Researcher: The target is 5-formyltetrahydrofolate cyclo-ligase from Pectinatus: MQNKKELRRMMLSSRRSLSSNERNIYSQSITANLINSNIYKEAAHIMAYAAMPDEVQTNMLLEKILADGKTLCIPYITDLKQGLMQAAIIKNINDLVIGTSNILTVSDNNKHYLAPEKLDLIIVPGVAFTPDKYRLGMGGGFYDRFLPQAFNAVYAGIFFSLQQVKTLPLDATDVPLDIIFTENHIWE

The starting design is a 92-residue minibinder: MLLSREEIEAALERIFERAEAAGSSSPEAIRAAIREAGAYLQEHARLGETFESGDAFADIDRDGNLQVTYDDEDFYLVGYFEPTEAFLARLR

Folding the sequences together gives this model.
Amino acid sequence: MQNKKELRRMMLSSRRSLSSNERNIYSQSITANLINSNIYKEAAHIMAYAAMPDEVQTNMLLEKILADGKTLCIPYITDLKQGLMQAAIIKNINDLVIGTSNILTVSDNNKHYLAPEKLDLIIVPGVAFTPDKYRLGMGGGFYDRFLPQAFNAVYAGIFFSLQQVKTLPLDATDVPLDIIFTENHIWE
Amino acid sequence: MLLSREEIEAALERIFERAEAAGSSSPEAIRAAIREAGAYLQEHARLGETFESGDAFADIDRDGNLQVTYDDEDFYLVGYFEPTEAFLARLR
């Protein structure tokens, strides 16, 4: 637990070493790798996050999902303290608002959920990852509690390559990913 | 005015201790503390610095983008603060 917090602090600091331009260029490469994959092409119902400034940027991905006629879901936090969220359908990127935990999401008045078992692909963020496809999240355990409910979906992580680590302190409840995309490699 | 790392970390400690004392399980109190910390750092910190105090962590990149995080065992809160014109002007 303390080891995860220390690693998060170190990795967040490391991520700040990328310029805004570098983050943008690498995010475009990651997006290209993802949208050209069979798992993206075959998915009809996709959950993806709206990126914070220092994360892998998802604006192009979110626009592409909608342009391709696919269903786009955004994480919607239902209980911050218990780390619970749902997949909220969004039809227009302009409907995103700042919600709980200061993240972009759907408004409380317009939320419509997709049942997790209907999701085909879930795009998972994080602070660090290993080649065997575990990740360190931002805390709270939101994805580790959500992912098991979405038992039909492919769990795809997107990370900058500098977020790779050799090992992670793992809990019994940590859920591995199926695939990880970086700007220069795909971990299957 | 620009302050030392020690002075800034002491201020962050006071800000978050106040929020924890008022209601340690209240996300609203911690979000208010994050906003207060953000404003404080934009007044007193230099570019490219990091600060730690207990569960709080703050990071200002070289473009002046500030992130303040509160990382508790139970939950994680973050505030992101774009550089203001006043902030950047003060650093000249």
């Amino acid at each position: 637990m303390q080891n995860k917090k220390e690693l998060r602090r170190m990795m967040l600091s490391s991520r700040r070493s990328l310029s805004s331009n570098e983050r943008n260029i690498y995010s475009q490469s990651i997006t290209a790798n993802l949208i050209n994959s069979n798992i993206y092409k075959e998915a009809a119902h996709i959950m993806a996050y709206a990126a914070m400034p220092d994360e892998v940027q998802t604006n192009m991905l979110l626009e592409k999902i909608l342009a391709d006629g696919k269903t786009l879901c955004i994480p919607y936090i239902t209980d911050l303290k218990q780390g619970l969220m749902q997949a909220a359908i969004i039809k227009n990127i302009n409907d995103l608002v700042i919600g709980t935990s200061n993240i972009l999401t759907v408004s409380d008045n317009n939320k419509h959920y997709l049942a997790p078992e209907k999701l085909d692909l879930i795009i998972v963020p994080g602070v660090a990852f290993t080649p065997d496809k575990y990740r360190l999240g931002m805390g709270g355990g939101f994805y580790d509690r959500f992912l098991p409910q979405a038992f039909n979906a492919v769990y795809a992580g997107i990370f900058f390559s500098l977020q790779q680590v050799k090992t992670l302190p793992l809990d019994a409840t940590d859920v591995p990913l199926d695939i990880i995309f970086t700007e220069n490699h795909i971990w299957e | 005015m620009l302050l030392s790392r020690e002075e800034i970390e002491a201020a962050l400690e006071r800000i978050f201790e106040r929020a924890e004392a008022a209601g340690s399980s209240s996300p609203e109190a911690i979000r208010a503390a994050i906003r207060e910390a953000g404003a404080y750092l934009q007044e007193h910190a230099r570019l490219g610095e990091t600060f730690e105090s207990g569960d709080a962590f703050a990071d200002i990149d070289r473009d002046g983008n500030l992130q303040v995080t509160y990382d508790d065992e139970d939950f994680y809160l973050v505030g992101y603060f774009e550089p203001t014109e006043a902030f950047l002007a003060r650093l000249r």

What is the site like?

Modeller: One stretch of the target, mostly helical, presents basic K5, R8, R9, R16 and R23, along with L12 and several serines. The target also offers loops at M52 to D54 and M138 to G140, helical L80 and K81, and the segment T100 to N102. The starting design has no reliable predicted placement on it. All structures and binding changes here are computed by a model, and none is measured.

Researcher: What does Q67->Y do, in the binder's third strand?

Modeller: It brings a large predicted gain and becomes the working design. The binder now takes a definite pose, with its Y67 against target R16, P53 and D54. A ring offers a broad surface to proline and arginine, which may anchor the pose, though there are no dependable glutamine contacts to compare.

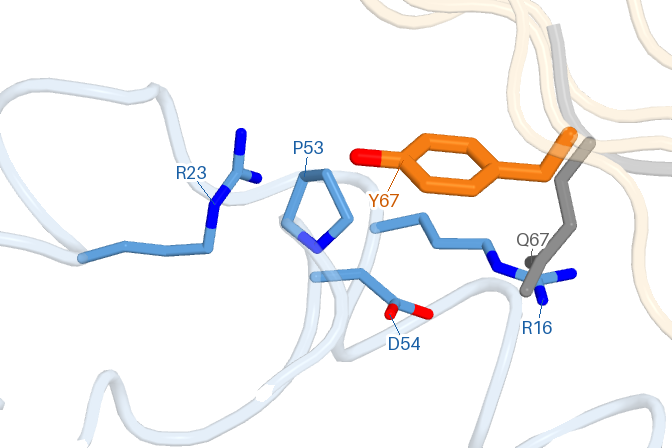
Q67->Y is shown with target R16, R23, P53 and D54, with the old side chain gray, the new one orange and target residues blue. Dashes in these pictures mark polar contacts in a single prediction; only those that persist from model to model count as bonds in the text.

Researcher: And E52->D, in the first strand?

Modeller: The score is essentially unchanged, so the swap is not kept. Both acids form a salt bridge with target R9. The shorter aspartate gives up glutamate's packing against that arginine, apparently at little cost.

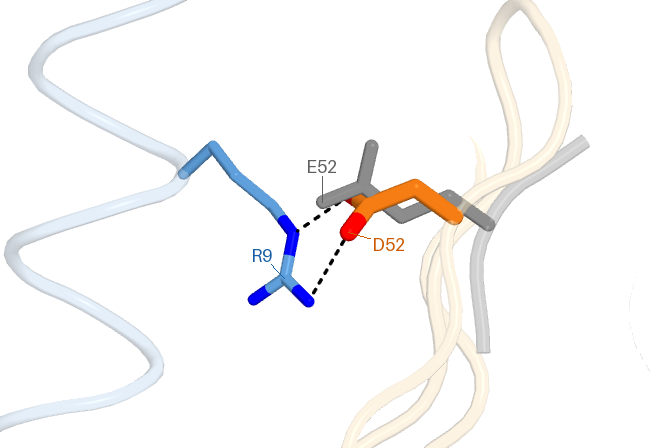
E52->D is shown beside target R9.

Researcher: What about D55->T + D71->Q, in a loop and the third strand?

Modeller: The modelled interaction gets weaker. Binder D55 and D71 form salt bridges with target K5 and R8, respectively, and D71 also has a backbone hydrogen bond to K5. Threonine only grazes K5, glutamine bonds instead to the backbone of target M138, and binder Y76 leaves target L12. Removing acids from a basic patch is a likely cause, but neither swap is tested alone.

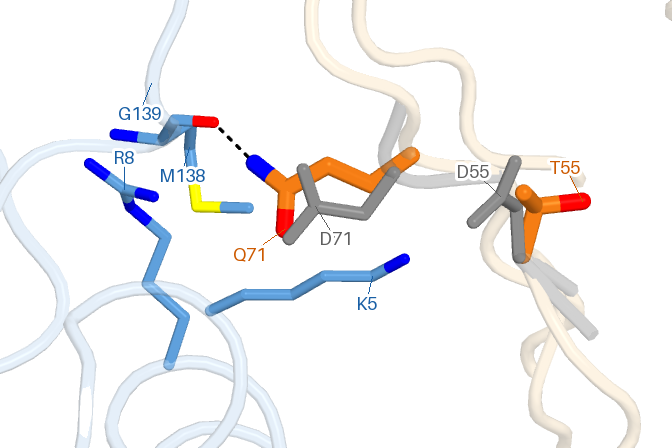
D55->T + D71->Q appears with target K5, R8, M138 and G139.

Researcher: How does F57->W fare in the second strand?

Modeller: It is inferior by the score. Phenylalanine lies against target R9 and L12, whereas tryptophan keeps only R9. The larger ring may fit too poorly to preserve the hydrophobic contact with leucine.

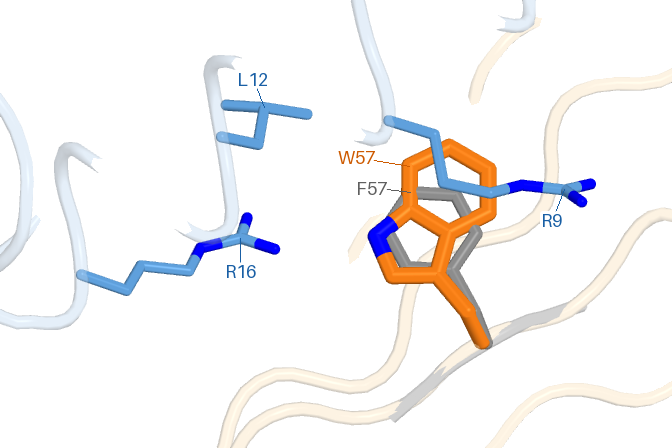
F57->W is drawn with target R9, L12 and R16.

Researcher: What comes of S25->N + R31->Y + A58->R, in a loop, the second helix and the second strand?

Modeller: A predicted loss. Binder R31 only brushes target L80, T100 and S101, while tyrosine settles against T100 to N102 and hydrogen-bonds to the backbone there. Binder position 25 stays marginal at target K81, position 58 loses its faint touch on target R9, and binder R62 gains contact with target S19. These mostly richer contacts do not explain the loss.

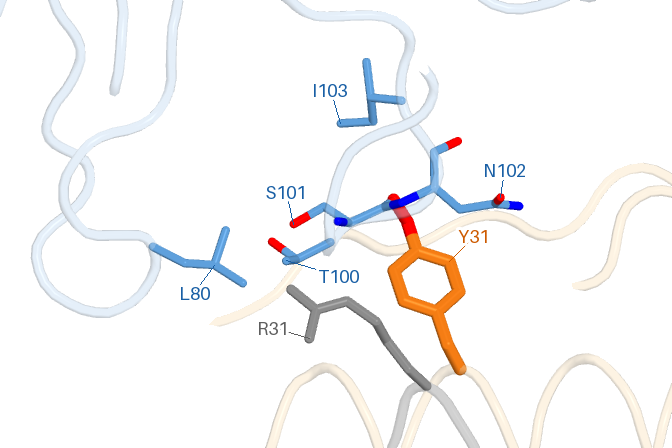
R31->Y is shown near target L80, T100, S101 and N102.

Researcher: And Y76->R + L77->E, both in the fourth strand?

Modeller: The trial comes out level, and the working design stands. At binder position 76, tyrosine rests on target L12, M138 and G139. Arginine keeps G139 and bonds to the M138 backbone, but brings its positive charge near target R8. At binder position 77, contact with target L80 gives way to faint touches on S101 and N102. Binder P27 also loses L80, while binder N65 gains a hydrogen bond to target S20. The changes may cancel.

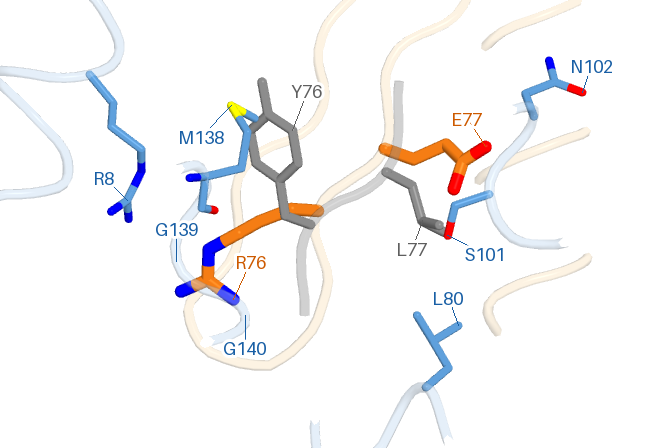
Y76->R + L77->E appears with target R8, L80, S101, N102 and M138 to G140.

Researcher: What does R31->E do by itself?

Modeller: It makes no appreciable predicted difference and is dropped. Arginine's light contacts shrink to a touch on target S101, and binder E73 gains contact with target K5. Tolerating a charge reversal suggests that this helix position contributes little.

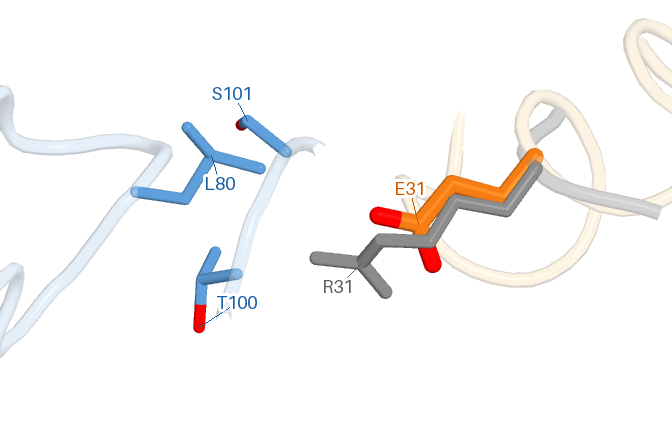
R31->E is drawn beside target L80, T100 and S101.

Researcher: How about P27->S + F57->E + D71->E, across the second helix and the second and third strands?

Modeller: Together they weaken the modelled interaction. Serine gives up most of proline's contact with target L80 and K81. Binder E57 gains a salt bridge to target R9 but loses L12, while binder E71 preserves the bonds to target K5 and R8. Elsewhere, binder Y67 and D74 gain contacts, but D59 and T69 lose hydrogen bonds to target S13 and R16, and binder Y76 leaves L12. Lost nonpolar packing may outweigh the new charge pair, though no single swap can be blamed.

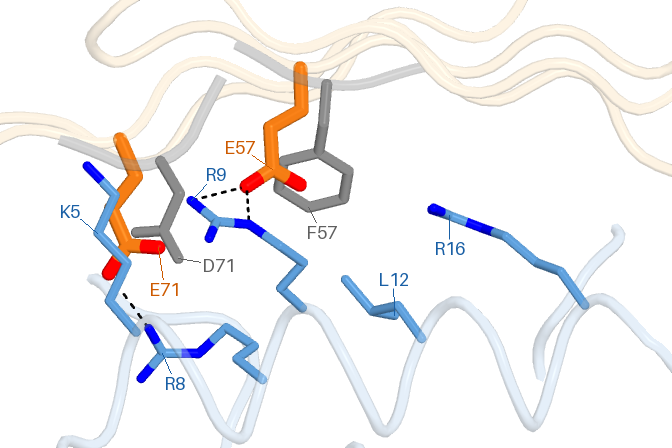
F57->E + D71->E is shown with target K5, R8, R9, L12 and R16.

Researcher: What happens with Y67->F?

Modeller: The modelled interaction holds steady, and tyrosine stays. Phenylalanine meets the same target residues, R16, P53 and D54, which suggests that the ring matters and the hydroxyl is dispensable.

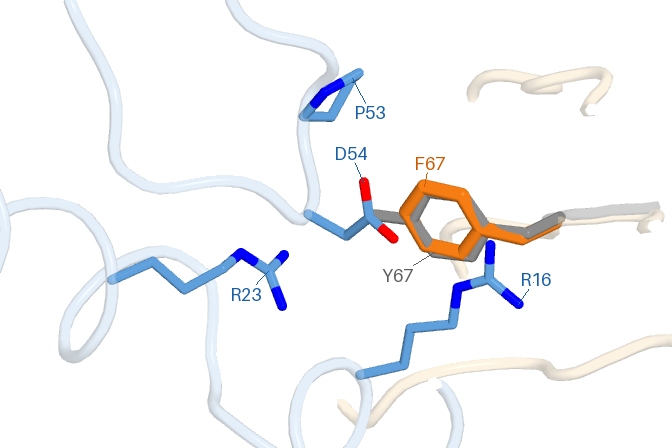
Y67->F appears among target R16, R23, P53 and D54.

Researcher: And R62->E, in a binder loop?

Modeller: Neither a predicted gain nor a loss, so it is not adopted. Arginine's salt bridge to target E22 disappears, and glutamate finds no lasting partner. That bridge seems to be worth little, as is common for charge pairs exposed to water.

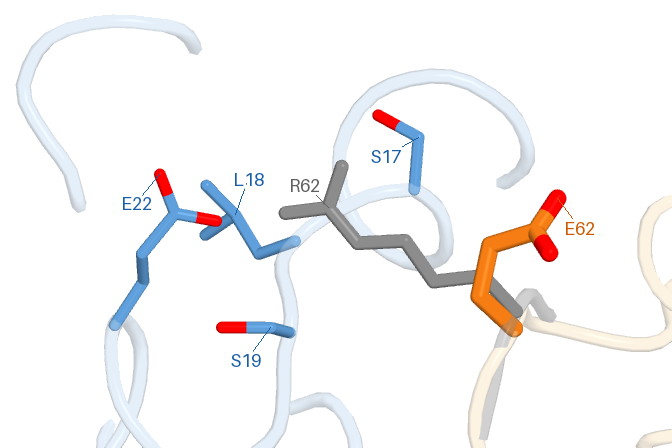
R62->E is drawn with target S17, L18, S19 and E22.

Researcher: What about R31->N + Y80->D, the latter in the fourth strand?

Modeller: That pair is inferior by the score. Binder position 31 remains peripheral. Binder Y80 lies against target P53, and aspartate contacts both M52 and P53, while binder E52 loses its packing against target R9. Putting a charge in place of a ring beside nonpolar residues is plausibly costly, though this trial does not isolate it.

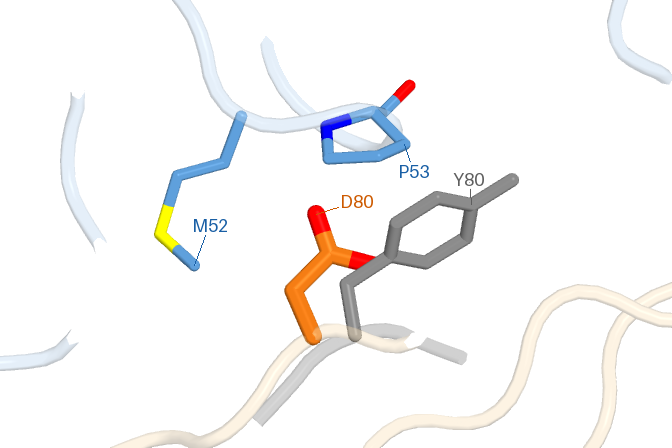
Y80->D is shown next to target M52 and P53.

Researcher: How does R62->P + F75->L do, in the loop and the fourth strand?

Modeller: The modelled interaction gets stronger, and both swaps join Y67 in the working design. Proline trades the salt bridge with target E22 for close contact along S17, L18 and S19. Leucine nestles against target L80, where phenylalanine only skims L80 and K81. Both seem to improve the fit, and the credit cannot be divided.

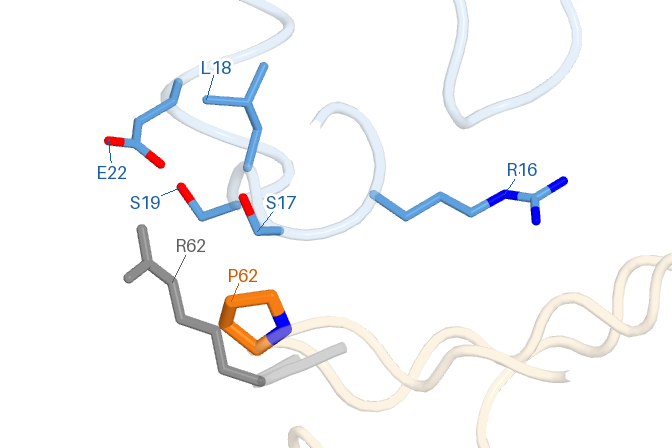
R62->P appears with target R16 to S19 and E22.

Researcher: What follows from F57->A + D59->Q + Y76->W, in the second and fourth strands?

Modeller: The result is a predicted loss. Alanine and tryptophan both lack the contact with target L12 that their predecessors make, and tryptophan also trades target G139 for a bond to the M138 backbone. Glutamine keeps contact with target S13 and R16 but forfeits aspartate's salt bridges to R9 and R16. Binder G54 gains a backbone bond to R9, and binder P62 slips off target S19. Uncovering L12 is one possible cause among several.

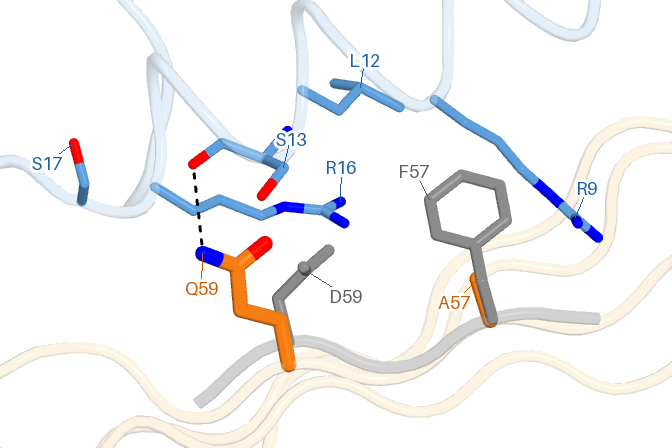
F57->A + D59->Q is drawn with target R9, L12, S13, R16 and S17.

Researcher: And F57->K alone?

Modeller: The modelled interaction gets weaker. Lysine still lies along target R9 and adds a hydrogen bond to S13, and the binder's backbone at 54 to 56 gains bonds to R9. However, target L12 loses both this position and binder Y76, while binder D59 and P62 lose some packing. Every replacement tried for F57 gives up L12, so that hydrophobic contact probably matters more than the added polar ones.

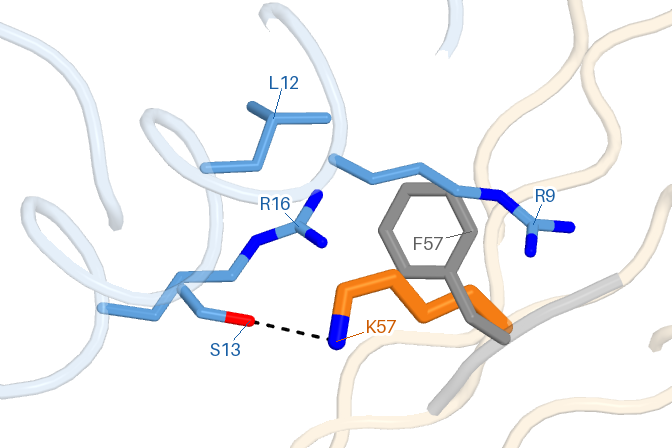
F57->K is shown beside target R9, L12, S13 and R16.

Researcher: What does R31->H give?

Modeller: About the same score, so arginine remains. Histidine rests against target S101, replacing arginine's glancing contacts with L80, T100 and S101. Closer contact here again brings no evident benefit.

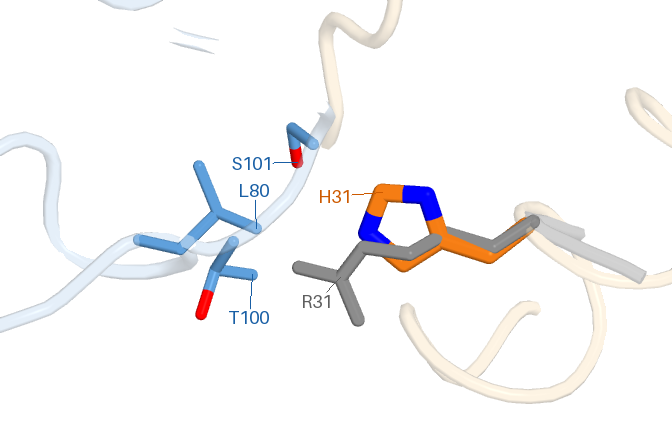
R31->H appears near target L80, T100 and S101.

Researcher: How does Y67->N compare?

Modeller: It is inferior to the working design by the score. In that design tyrosine contacts target R16 and D54, and asparagine retains only R16. With phenylalanine tolerated and both glutamine and asparagine poorer, the position appears to need an aromatic surface.

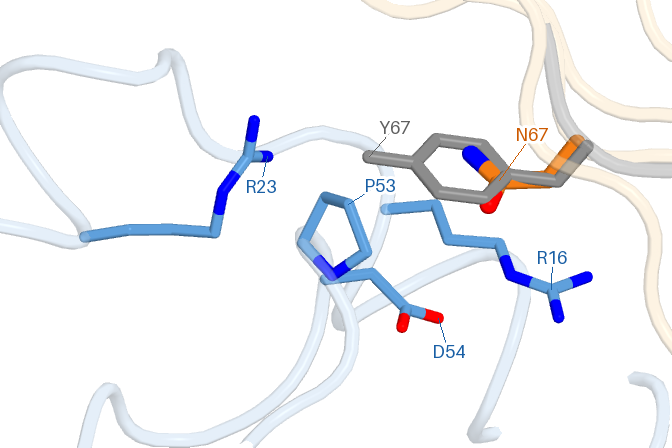
Y67->N is drawn with target R16, R23, P53 and D54.

Researcher: What about E52->S + D59->N + Y76->H, in the first, second and fourth strands?

Modeller: This trial is superior by the score, and all three swaps enter the working design. Serine replaces a salt bridge to target R9 with a hydrogen bond. Asparagine gives up the bridges to target R9 and R16, but hydrogen-bonds to S13 and R16 and stays close against both. Histidine leaves target L12, keeps M138 and G139, and adds hydrogen bonds to their backbone. Well-placed neutral groups may serve as well as charges, which are costlier to strip of water, but the individual effects are unresolved.

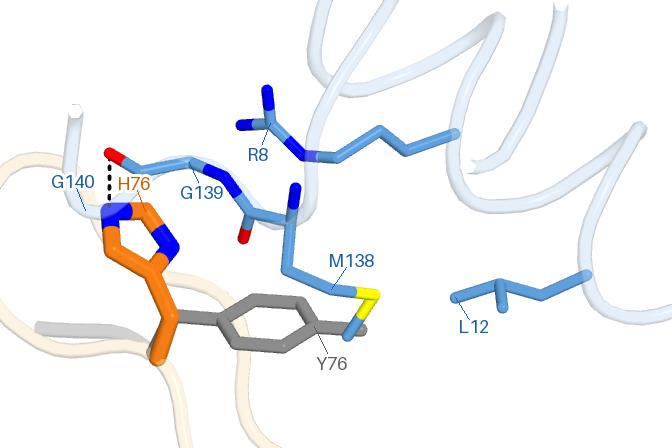
Y76->H is shown with target R8, L12 and M138 to G140.

Researcher: And Y80->N?

Modeller: A large predicted loss. Tyrosine lies against target P53, and with asparagine the binder can no longer be placed reliably, so there are no new contacts to read. The ring against proline may be an anchor for the whole pose.

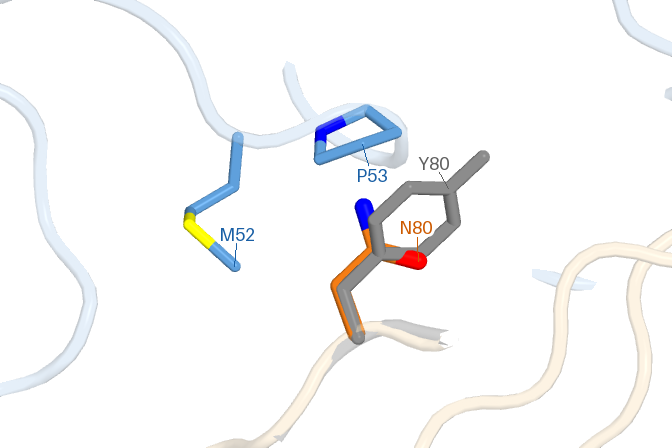
Y80->N is laid onto the earlier design's pose, beside target M52 and P53.

Researcher: Which design is best overall?

Modeller: The one carrying E52->S + D59->N + R62->P + Q67->Y + F75->L + Y76->H. It is far superior to the start by the score and has a confidently predicted interface. Its sequence is: MLLSREEIEAALERIFERAEAAGSSSPEAIRAAIREAGAYLQEHARLGETFSSGDAFANIDPDGNLYVTYDDEDLHLVGYFEPTEAFLARLR

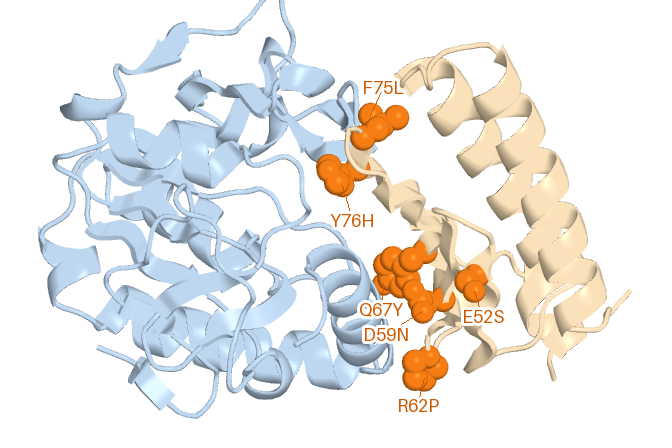
The whole final complex shows the target in pale blue and the binder in pale orange, with side chains that differ from the start as orange spheres.

Researcher: What does this target want from a binder?

Modeller: The predictions most clearly favor aromatic rings on the binder's strands: tyrosine or phenylalanine at 67 against target R16, P53 and D54, tyrosine at 80 against target P53, and phenylalanine at 57 against target R9 and L12.

On the less direct evidence of combined swaps, they favor binder P62 along target S17 to S19, and binder L75 and P27 at target L80. They also favor acids at binder 55 and 71 facing target K5 and R8, and hydrogen bonding from binder S52 to target R9, binder N59 to target S13 and R16, and binder H76 to the backbone of target M138 and G139. Binder position 31 appears to offer little.

The things to avoid are small polar side chains at binder 67 or 80, a bulkier or charged one at 57, and removing the acids at 55 and 71 together. Basic as this site is, the predictions do not favor giving up a well-fitted ring for extra salt bridges or hydrogen bonds.